A histidine on one helix of the target lies in the middle of the site, with leucines, an isoleucine and several arginines around it. The target is a bacterial PELOTA RNA-binding domain-containing protein, possibly just one domain of it, and the binder is a 118-residue nanobody. All structures and binding outcomes here are computed predictions, with no assay behind them.

Target sequence: MDEHGVTDVNLIKPGIGEATRVLLRRKPELLILRDASEARVAHLVALAREKGVSVEIDVSLPYYATALIRSVRNA

Starting nanobody: QVQLVESGGGLVQAGGSLRLSCAASGSVSSILLMGWYRQAPGKERELVAAILIEDGSTYYADSVKGRFTISRDNAKNTVYLQMNSLKPEDTAVYYCAAIDEVTEHLYWGQGTQVTVSS

A model of the two together, with the target as the first chain:
């Protein structure tokens, strides 16, 4: 069983592209957005709502979006 | 640097079908996602359906699930929205959109009107 420390890079998925992939393919624990009204993230808001993913707003986020997942592998 | 051209809108009776097309041209190699939004008079633009270009994963708004299908033709960089069992509340301008992964820019088409009469 891999250590959870080995998966730290997989716990944070910054950028619209990675957040989109994560929301379409699996269920992240949290979606963080700089501005939820921004048109370029509207699909992420919709996907998070569909999958029951929590959304937080952080106006200081250096990305338009970041998805946080607990672990890539939880075996 | 991405141009999107929609077609296929029109007037249709409730219960009818329409197929929208959106052709992407220009610098299309880094498009991550293509999708359809709609905007009815007096309402905000809402996401209707989207498809991830790399593997075809899809999203549908609850209001259209089971009635609308998004698909793509990689050879032509075209996405389609098949709209079945149309209702008057589907009346809106439908916009194609694309997200470029590298720049994170969102591109819009000019929109195509869909009107569903009862």

Residues are numbered sequentially along each chain, without an antibody numbering scheme. Each step makes substitutions in the incumbent, the best design so far, and is compared with it.

Step 1 combines L52→K in the binder's CDR2 with I99→W in CDR3. The leucine rests against target L24, and the isoleucine against the central histidine, H43. Predicted affinity falls sharply. K52 forms a salt bridge with target E50, while W99 lies across G17, T20, R21 and L24. The pose shifts and binder L32 loses G17 and T20, so the new contacts may come at the expense of a better fit.

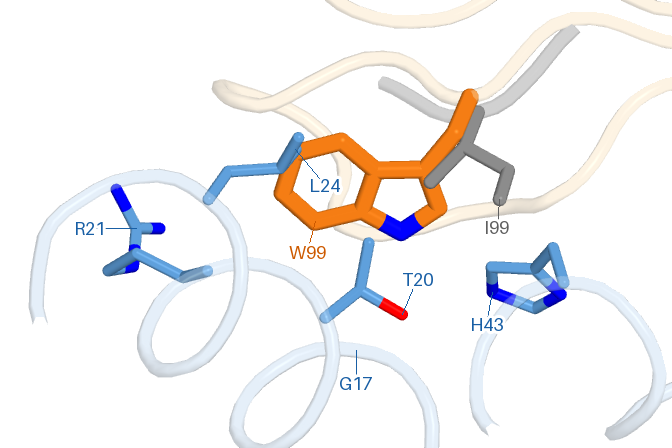
I99→W with the old binder laid onto the new pose, showing the old side chain in gray, the new in orange and target G17, T20, R21, L24 and H43 in blue. Dashes in these pictures mark polar contacts in a single prediction; the text counts only contacts that most of the models share.

Step 2 makes L52→I alone, branching the side chain beside target L24 closer to its backbone. The design ranks worse. I52 still meets L24, and binder E54 stops lying against R21, but these small changes offer no clear explanation.

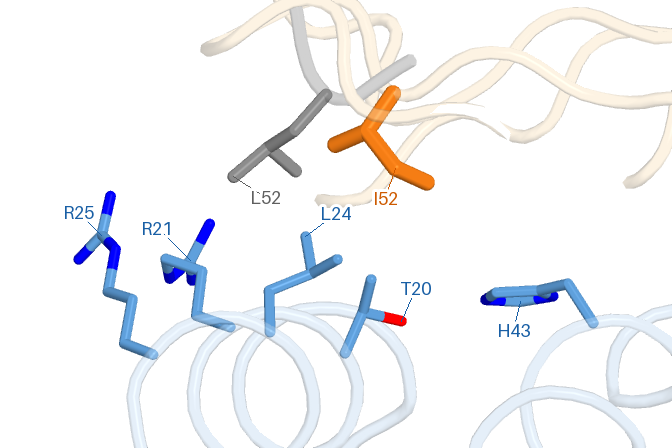
L52→I with target T20, R21, L24, R25 and H43.

Step 3 brings together L33→P, L52→F and E104→Y. In CDR1, L33 touches target T20 and H43, while L52 touches L24. In CDR3, E104 leans on I16 and hydrogen-bonds to its backbone, and its own backbone bonds to R40. The result ranks far worse. The model cannot place the binder reliably, leaving no contacts to interpret and no single substitution to blame.

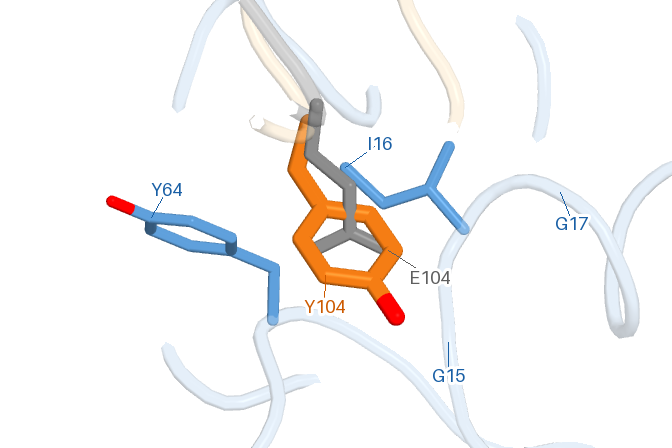
E104→Y with target G15, I16, G17 and Y64.

In step 4, E54→W replaces a CDR2 glutamate that forms salt bridges with target R21 and R25. Predicted affinity falls. The tryptophan lies against both arginines, which in this setting apparently does not repay the lost charge pairing.

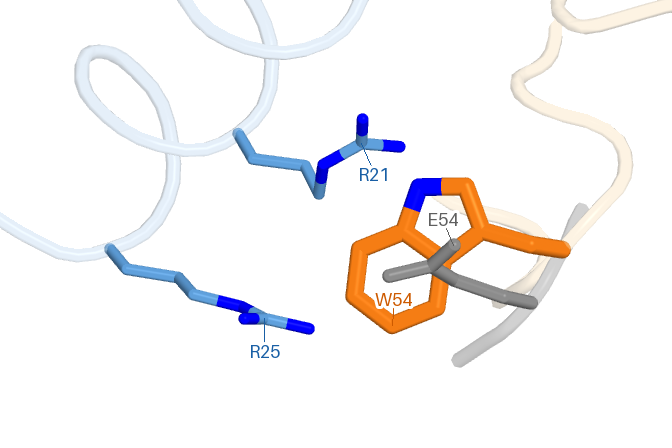
E54→W with target R21 and R25.

Step 5 pairs L33→F with L52→R, changing the leucines that cover target T20, H43 and L24. It ranks far worse, and no dependable pose emerges. Added bulk or charge on this largely nonpolar patch is a possible cause.

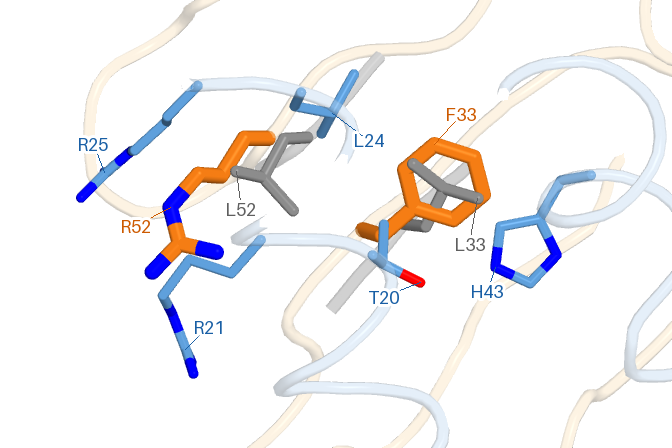
L52→R and L33→F with target T20, R21, L24, R25 and H43.

Step 6 tries L32→Q and E104→W. Binder L32 spans target G17, T20 and R21, and E104 has its hydrogen bonds to I16 and R40. Predicted affinity drops steeply. Q32 bonds to the G17 backbone, but W104 makes neither of the glutamate's bonds, and binder L33 leaves H43. Both substitutions could contribute.

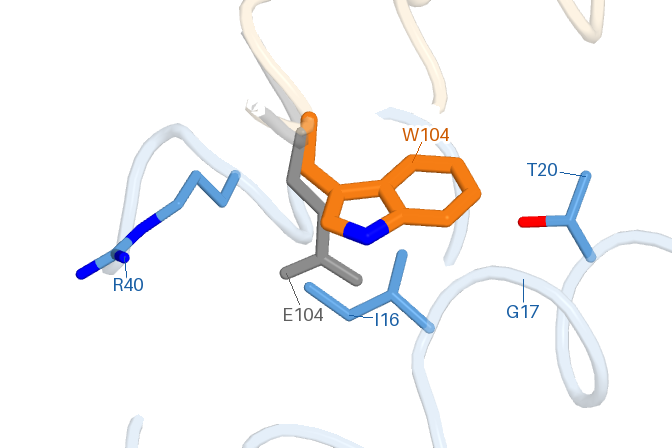
E104→W with target I16, G17, T20 and R40, the old binder laid onto the new pose.

Step 7 makes L33→W, at the contact with target T20 and H43, and Y59→L, where a CDR2 tyrosine meets L47 and E50. The ranking is essentially unchanged, so the incumbent stays. W33 hydrogen-bonds to H43 and L59 reaches H43, A46 and L47, while binder L32 loses T20. Gains and losses may cancel, but position 33 evidently can hold a large ring.

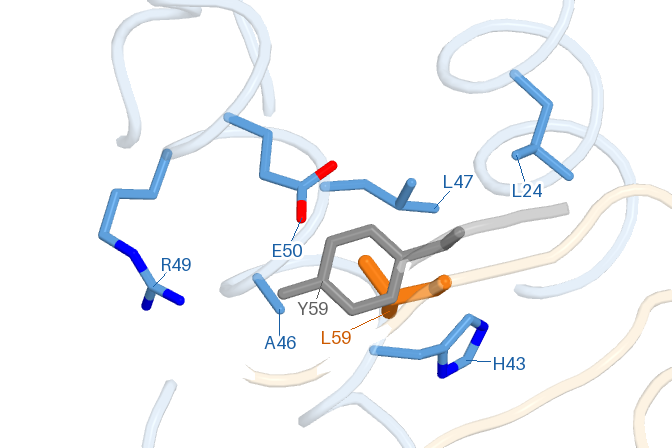
Y59→L with target L24, H43, A46, L47, R49 and E50.

Step 8 changes CDR2 with D55→N, T58→K and Y59→R. D55 pairs with target R25, T58 grazes L24, and Y59 touches L47 and E50. This design ranks worse. R59 gains a salt bridge to E50, but neither N55 nor K58 makes a lasting contact. Adding positive charge near an arginine-rich surface may outweigh the new bridge.

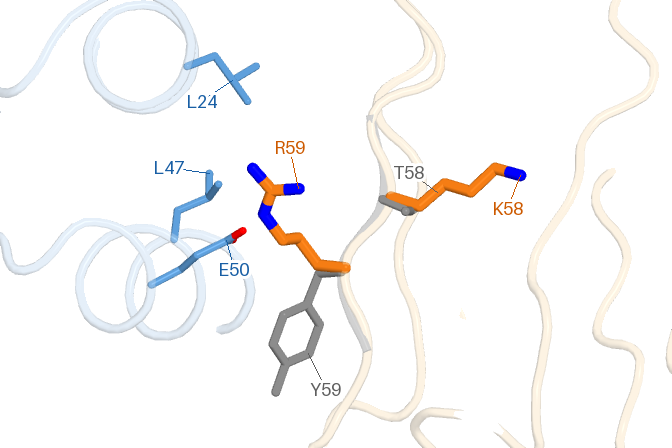
Y59→R and T58→K with target L24, L47 and E50, the old binder laid onto the new pose.

Step 9 combines L52→I, S57→A and L106→I. Binder L52 touches target L24, S57 only brushes it, and L106 in CDR3 covers A39 and R40. Predicted affinity rises, and all three substitutions enter the incumbent. I52 now spans T20 and L24, A57 settles against L24, and I106 keeps the leucine's partners. Elsewhere, binder L32 gains I16 and framework Y37 bonds to the A39 backbone, though D55 loses its bridge to R25. Closer nonpolar packing is a plausible reason. Since L52→I ranks worse alone, the gain seems to depend on one or both of its companions.

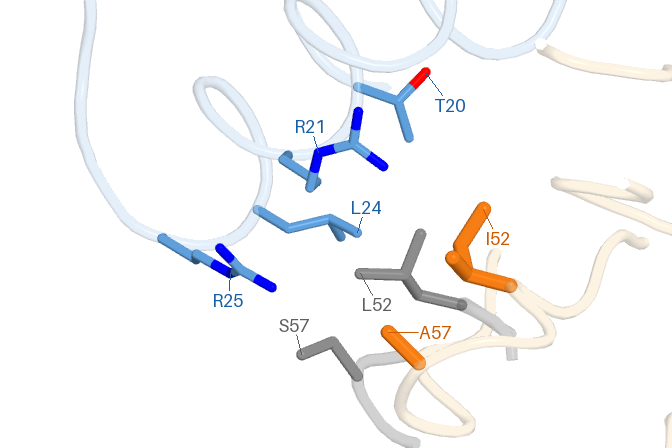
L52→I and S57→A with target T20, R21, L24 and R25.

Step 10 makes E54→W and E101→D. Binder E54 bridges to target R21 and R25, and E101 in CDR3 also bridges to R21. The design ranks better, and both substitutions are carried forward. D101 holds the R21 bridge with a shorter side chain, while W54 only skims R25. The contacts do not explain the gain. The contrast with step 4 could reflect either the aspartate or the substitutions kept from step 9.

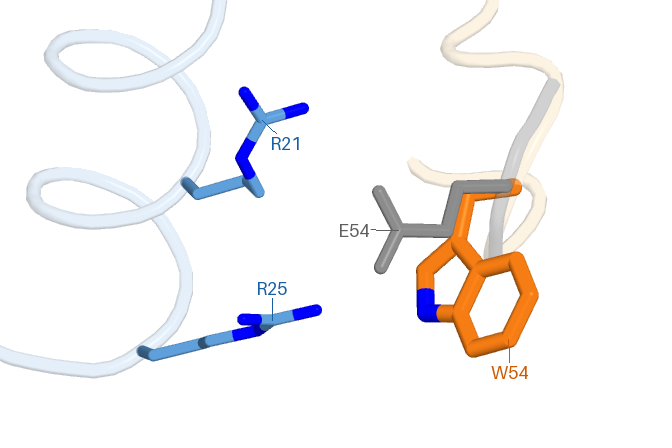
E54→W with target R21 and R25.

Step 11 makes only Y59→M, replacing a tyrosine that now rests on target A46. Predicted affinity rises, making this the incumbent. M59 contacts H43 and L47, although binder D62 loses a salt bridge to R49. A flexible, nonpolar side chain probably fits this stretch of helix better than the rigid ring.

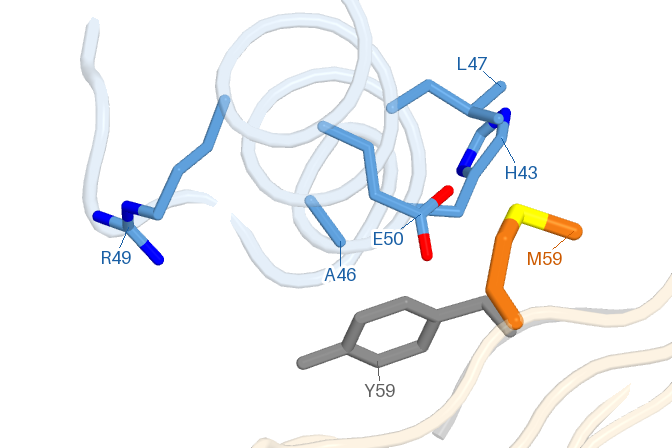
Y59→M with target H43, A46, L47, R49 and E50.

Step 12 tries I52→L, M59→Y and I99→L. The outgoing residues touch target T20 and L24, H43 and L47, and R40, respectively. The ranking is far worse. L52 keeps both partners, but Y59 misses H43, L99 makes only glancing contacts, and binder L32 loses I16. Several small losses of fit may be adding up.

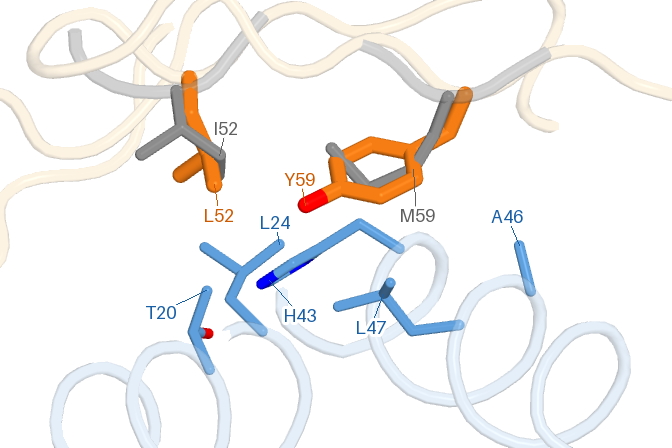
M59→Y and I52→L with target T20, L24, H43, A46 and L47.

In step 13, I52→V trims the side chain against target T20 and L24. Predicted affinity holds about level, and the incumbent stays. V52 retains only L24, suggesting that the T20 contact from this position is dispensable.

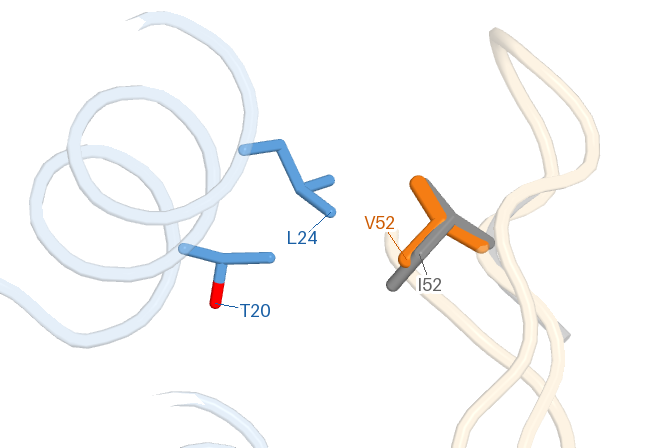
I52→V with target T20 and L24.

Step 14 combines L33→I, I52→L and D101→R. Binder L33 touches target H43, I52 touches T20 and L24, and D101 pairs with R21. Predicted affinity falls a long way. I33 and L52 keep those contacts, but R101 finds no stable partner and binder L32 loses T20. Reversing the charge beside R21 is the likeliest cause, though it is not tested alone.

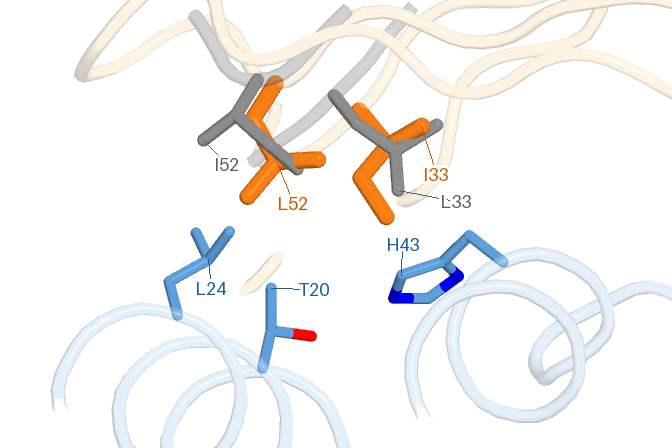
I52→L and L33→I with target T20, L24 and H43.

Step 15 makes I52→L and M59→Y, restoring the starting residues opposite target T20, L24, H43 and L47. It ranks worse. Y59 touches L24 and L47 but gives up H43, and binder L32 loses T20. Step 12 differs only by I99→L and does worse still, which points to a preference for isoleucine at 99.

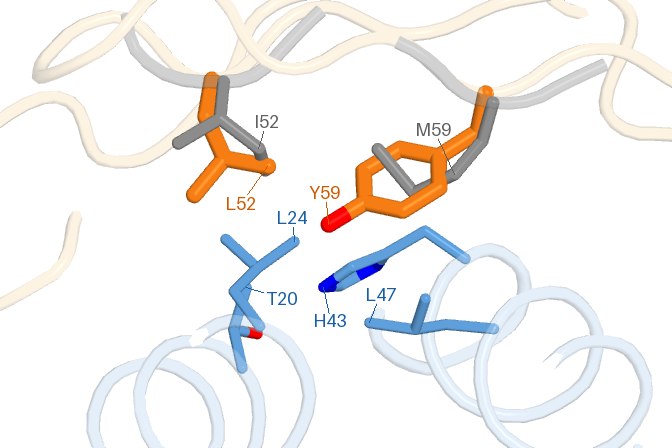
M59→Y and I52→L with target T20, L24, H43 and L47.

Step 16 pairs W54→Q with D101→Y, replacing a ring that lies against target R25 and the acid bridging to R21. Predicted affinity falls. Q54 hardly reaches R25, and Y101 only grazes G17. Both arginines lose a partner, so either substitution may be responsible.

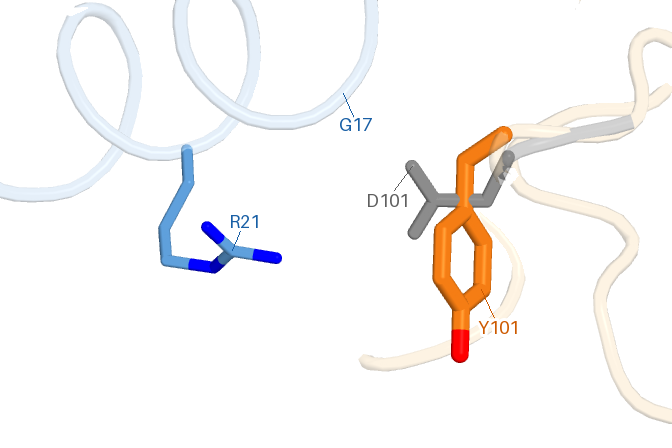
D101→Y with target G17 and R21.

Step 17 makes E104→Y and H105→F in CDR3. E104 touches target I16 and Y64 and hydrogen-bonds to I16 and R40, while H105 brushes R40. The design ranks far worse. Y104 keeps the R40 bond and still touches I16, but loses Y64 and the bond to the I16 backbone. F105 has no steady partner, and binder L32 slips off I16. A carboxylate is well suited to accepting a backbone hydrogen bond, which may be why every design with a ring at 104 fares badly, though each carries other substitutions.

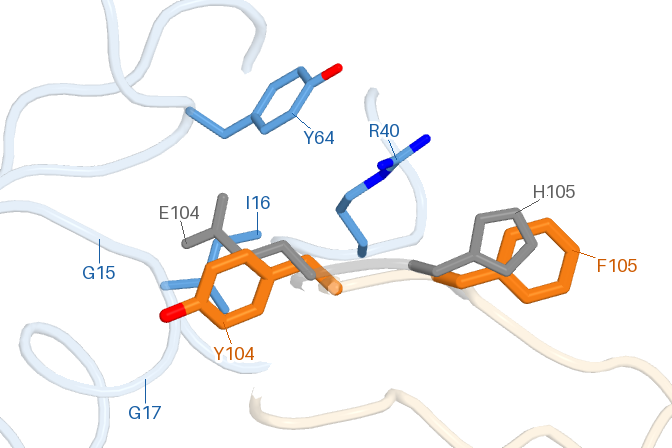
E104→Y and H105→F with target G15, I16, G17, R40 and Y64.

Step 18 makes L32→T alone, where the leucine covers target I16, G17 and T20. Predicted affinity plunges. T32 barely reaches G17, and new contacts from binder W54, I99 and D101 do not compensate. Glycine has no side chain, so it probably leaves a hollow that leucine fills and the shorter, more polar threonine cannot.

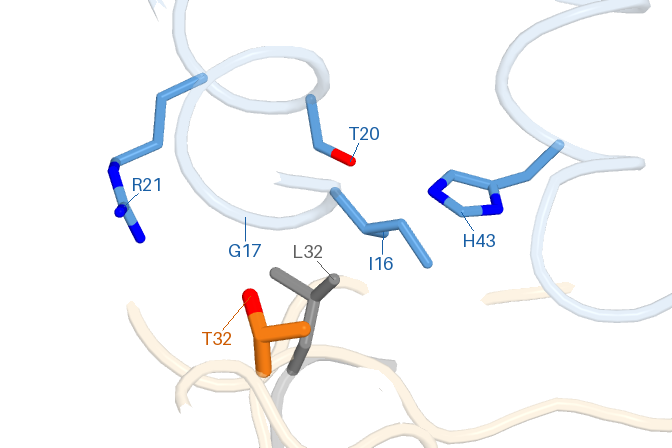
L32→T with target I16, G17, T20, R21 and H43.

Step 19 combines I52→F, D55→N and I106→V. Binder I52 touches target T20 and L24, D55 skims L24, and I106 covers A39 and R40. The ranking hardly moves, and the incumbent stays. F52 reaches H43 as well, N55 still skims L24, and V106 loses A39. Binder W54 gains contact with L24 as A57 loses it, so the packing seems to be redistributed without net benefit.

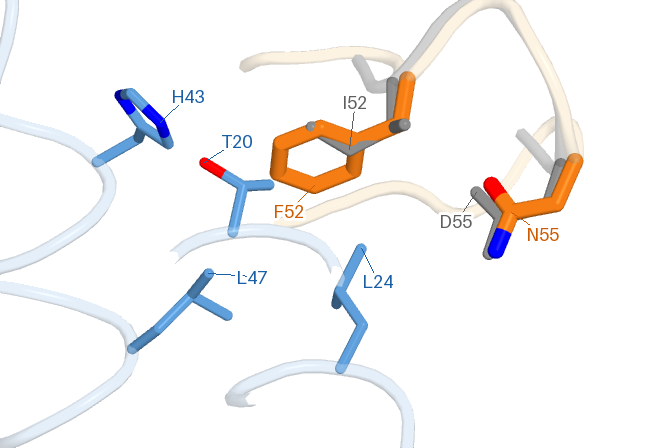
I52→F and D55→N with target T20, L24, H43 and L47.

The best design overall is the incumbent from step 11, carrying L52→I, E54→W, S57→A, Y59→M, E101→D and L106→I. It ranks far better than the start, and its interface is predicted with confidence.

Final nanobody: QVQLVESGGGLVQAGGSLRLSCAASGSVSSILLMGWYRQAPGKERELVAAIIIWDGATMYADSVKGRFTISRDNAKNTVYLQMNSLKPEDTAVYYCAAIDDVTEHIYWGQGTQVTVSS

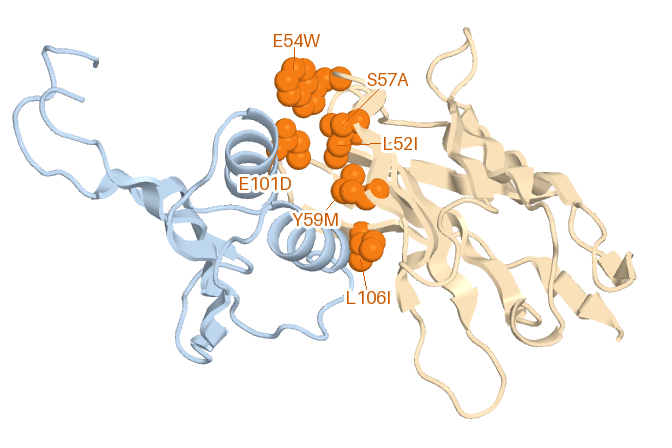
The whole final complex, with the target in pale blue, the binder in pale orange and the side chains that differ from the start as orange spheres.

The predictions favor a binder that covers this target's helices with well-fitted nonpolar side chains. The clearest single-position evidence supports leucine at binder 32, over target I16, G17 and T20, and methionine at 59, against H43 and L47. Position 52 suits a nonpolar residue facing L24, with isoleucine and valine about equal and A57 alongside. Binder L33 covers H43, isoleucine is favored at 99 against R40, and I106 lies over A39 and R40. Tryptophan at 54, beside R25, appears in a winning combination but ranks worse alone in the starting design.

Around this core, the favored designs keep an acid at 101 for target R21 and glutamate at 104 for the I16 backbone, while framework Y37 bonds to A39 and K65 pairs with E50. The predictions argue against a small polar residue at 32 and, less directly because the substitutions come in groups, against rings at 104 and added positive charge at 52, 58, 59 or 101.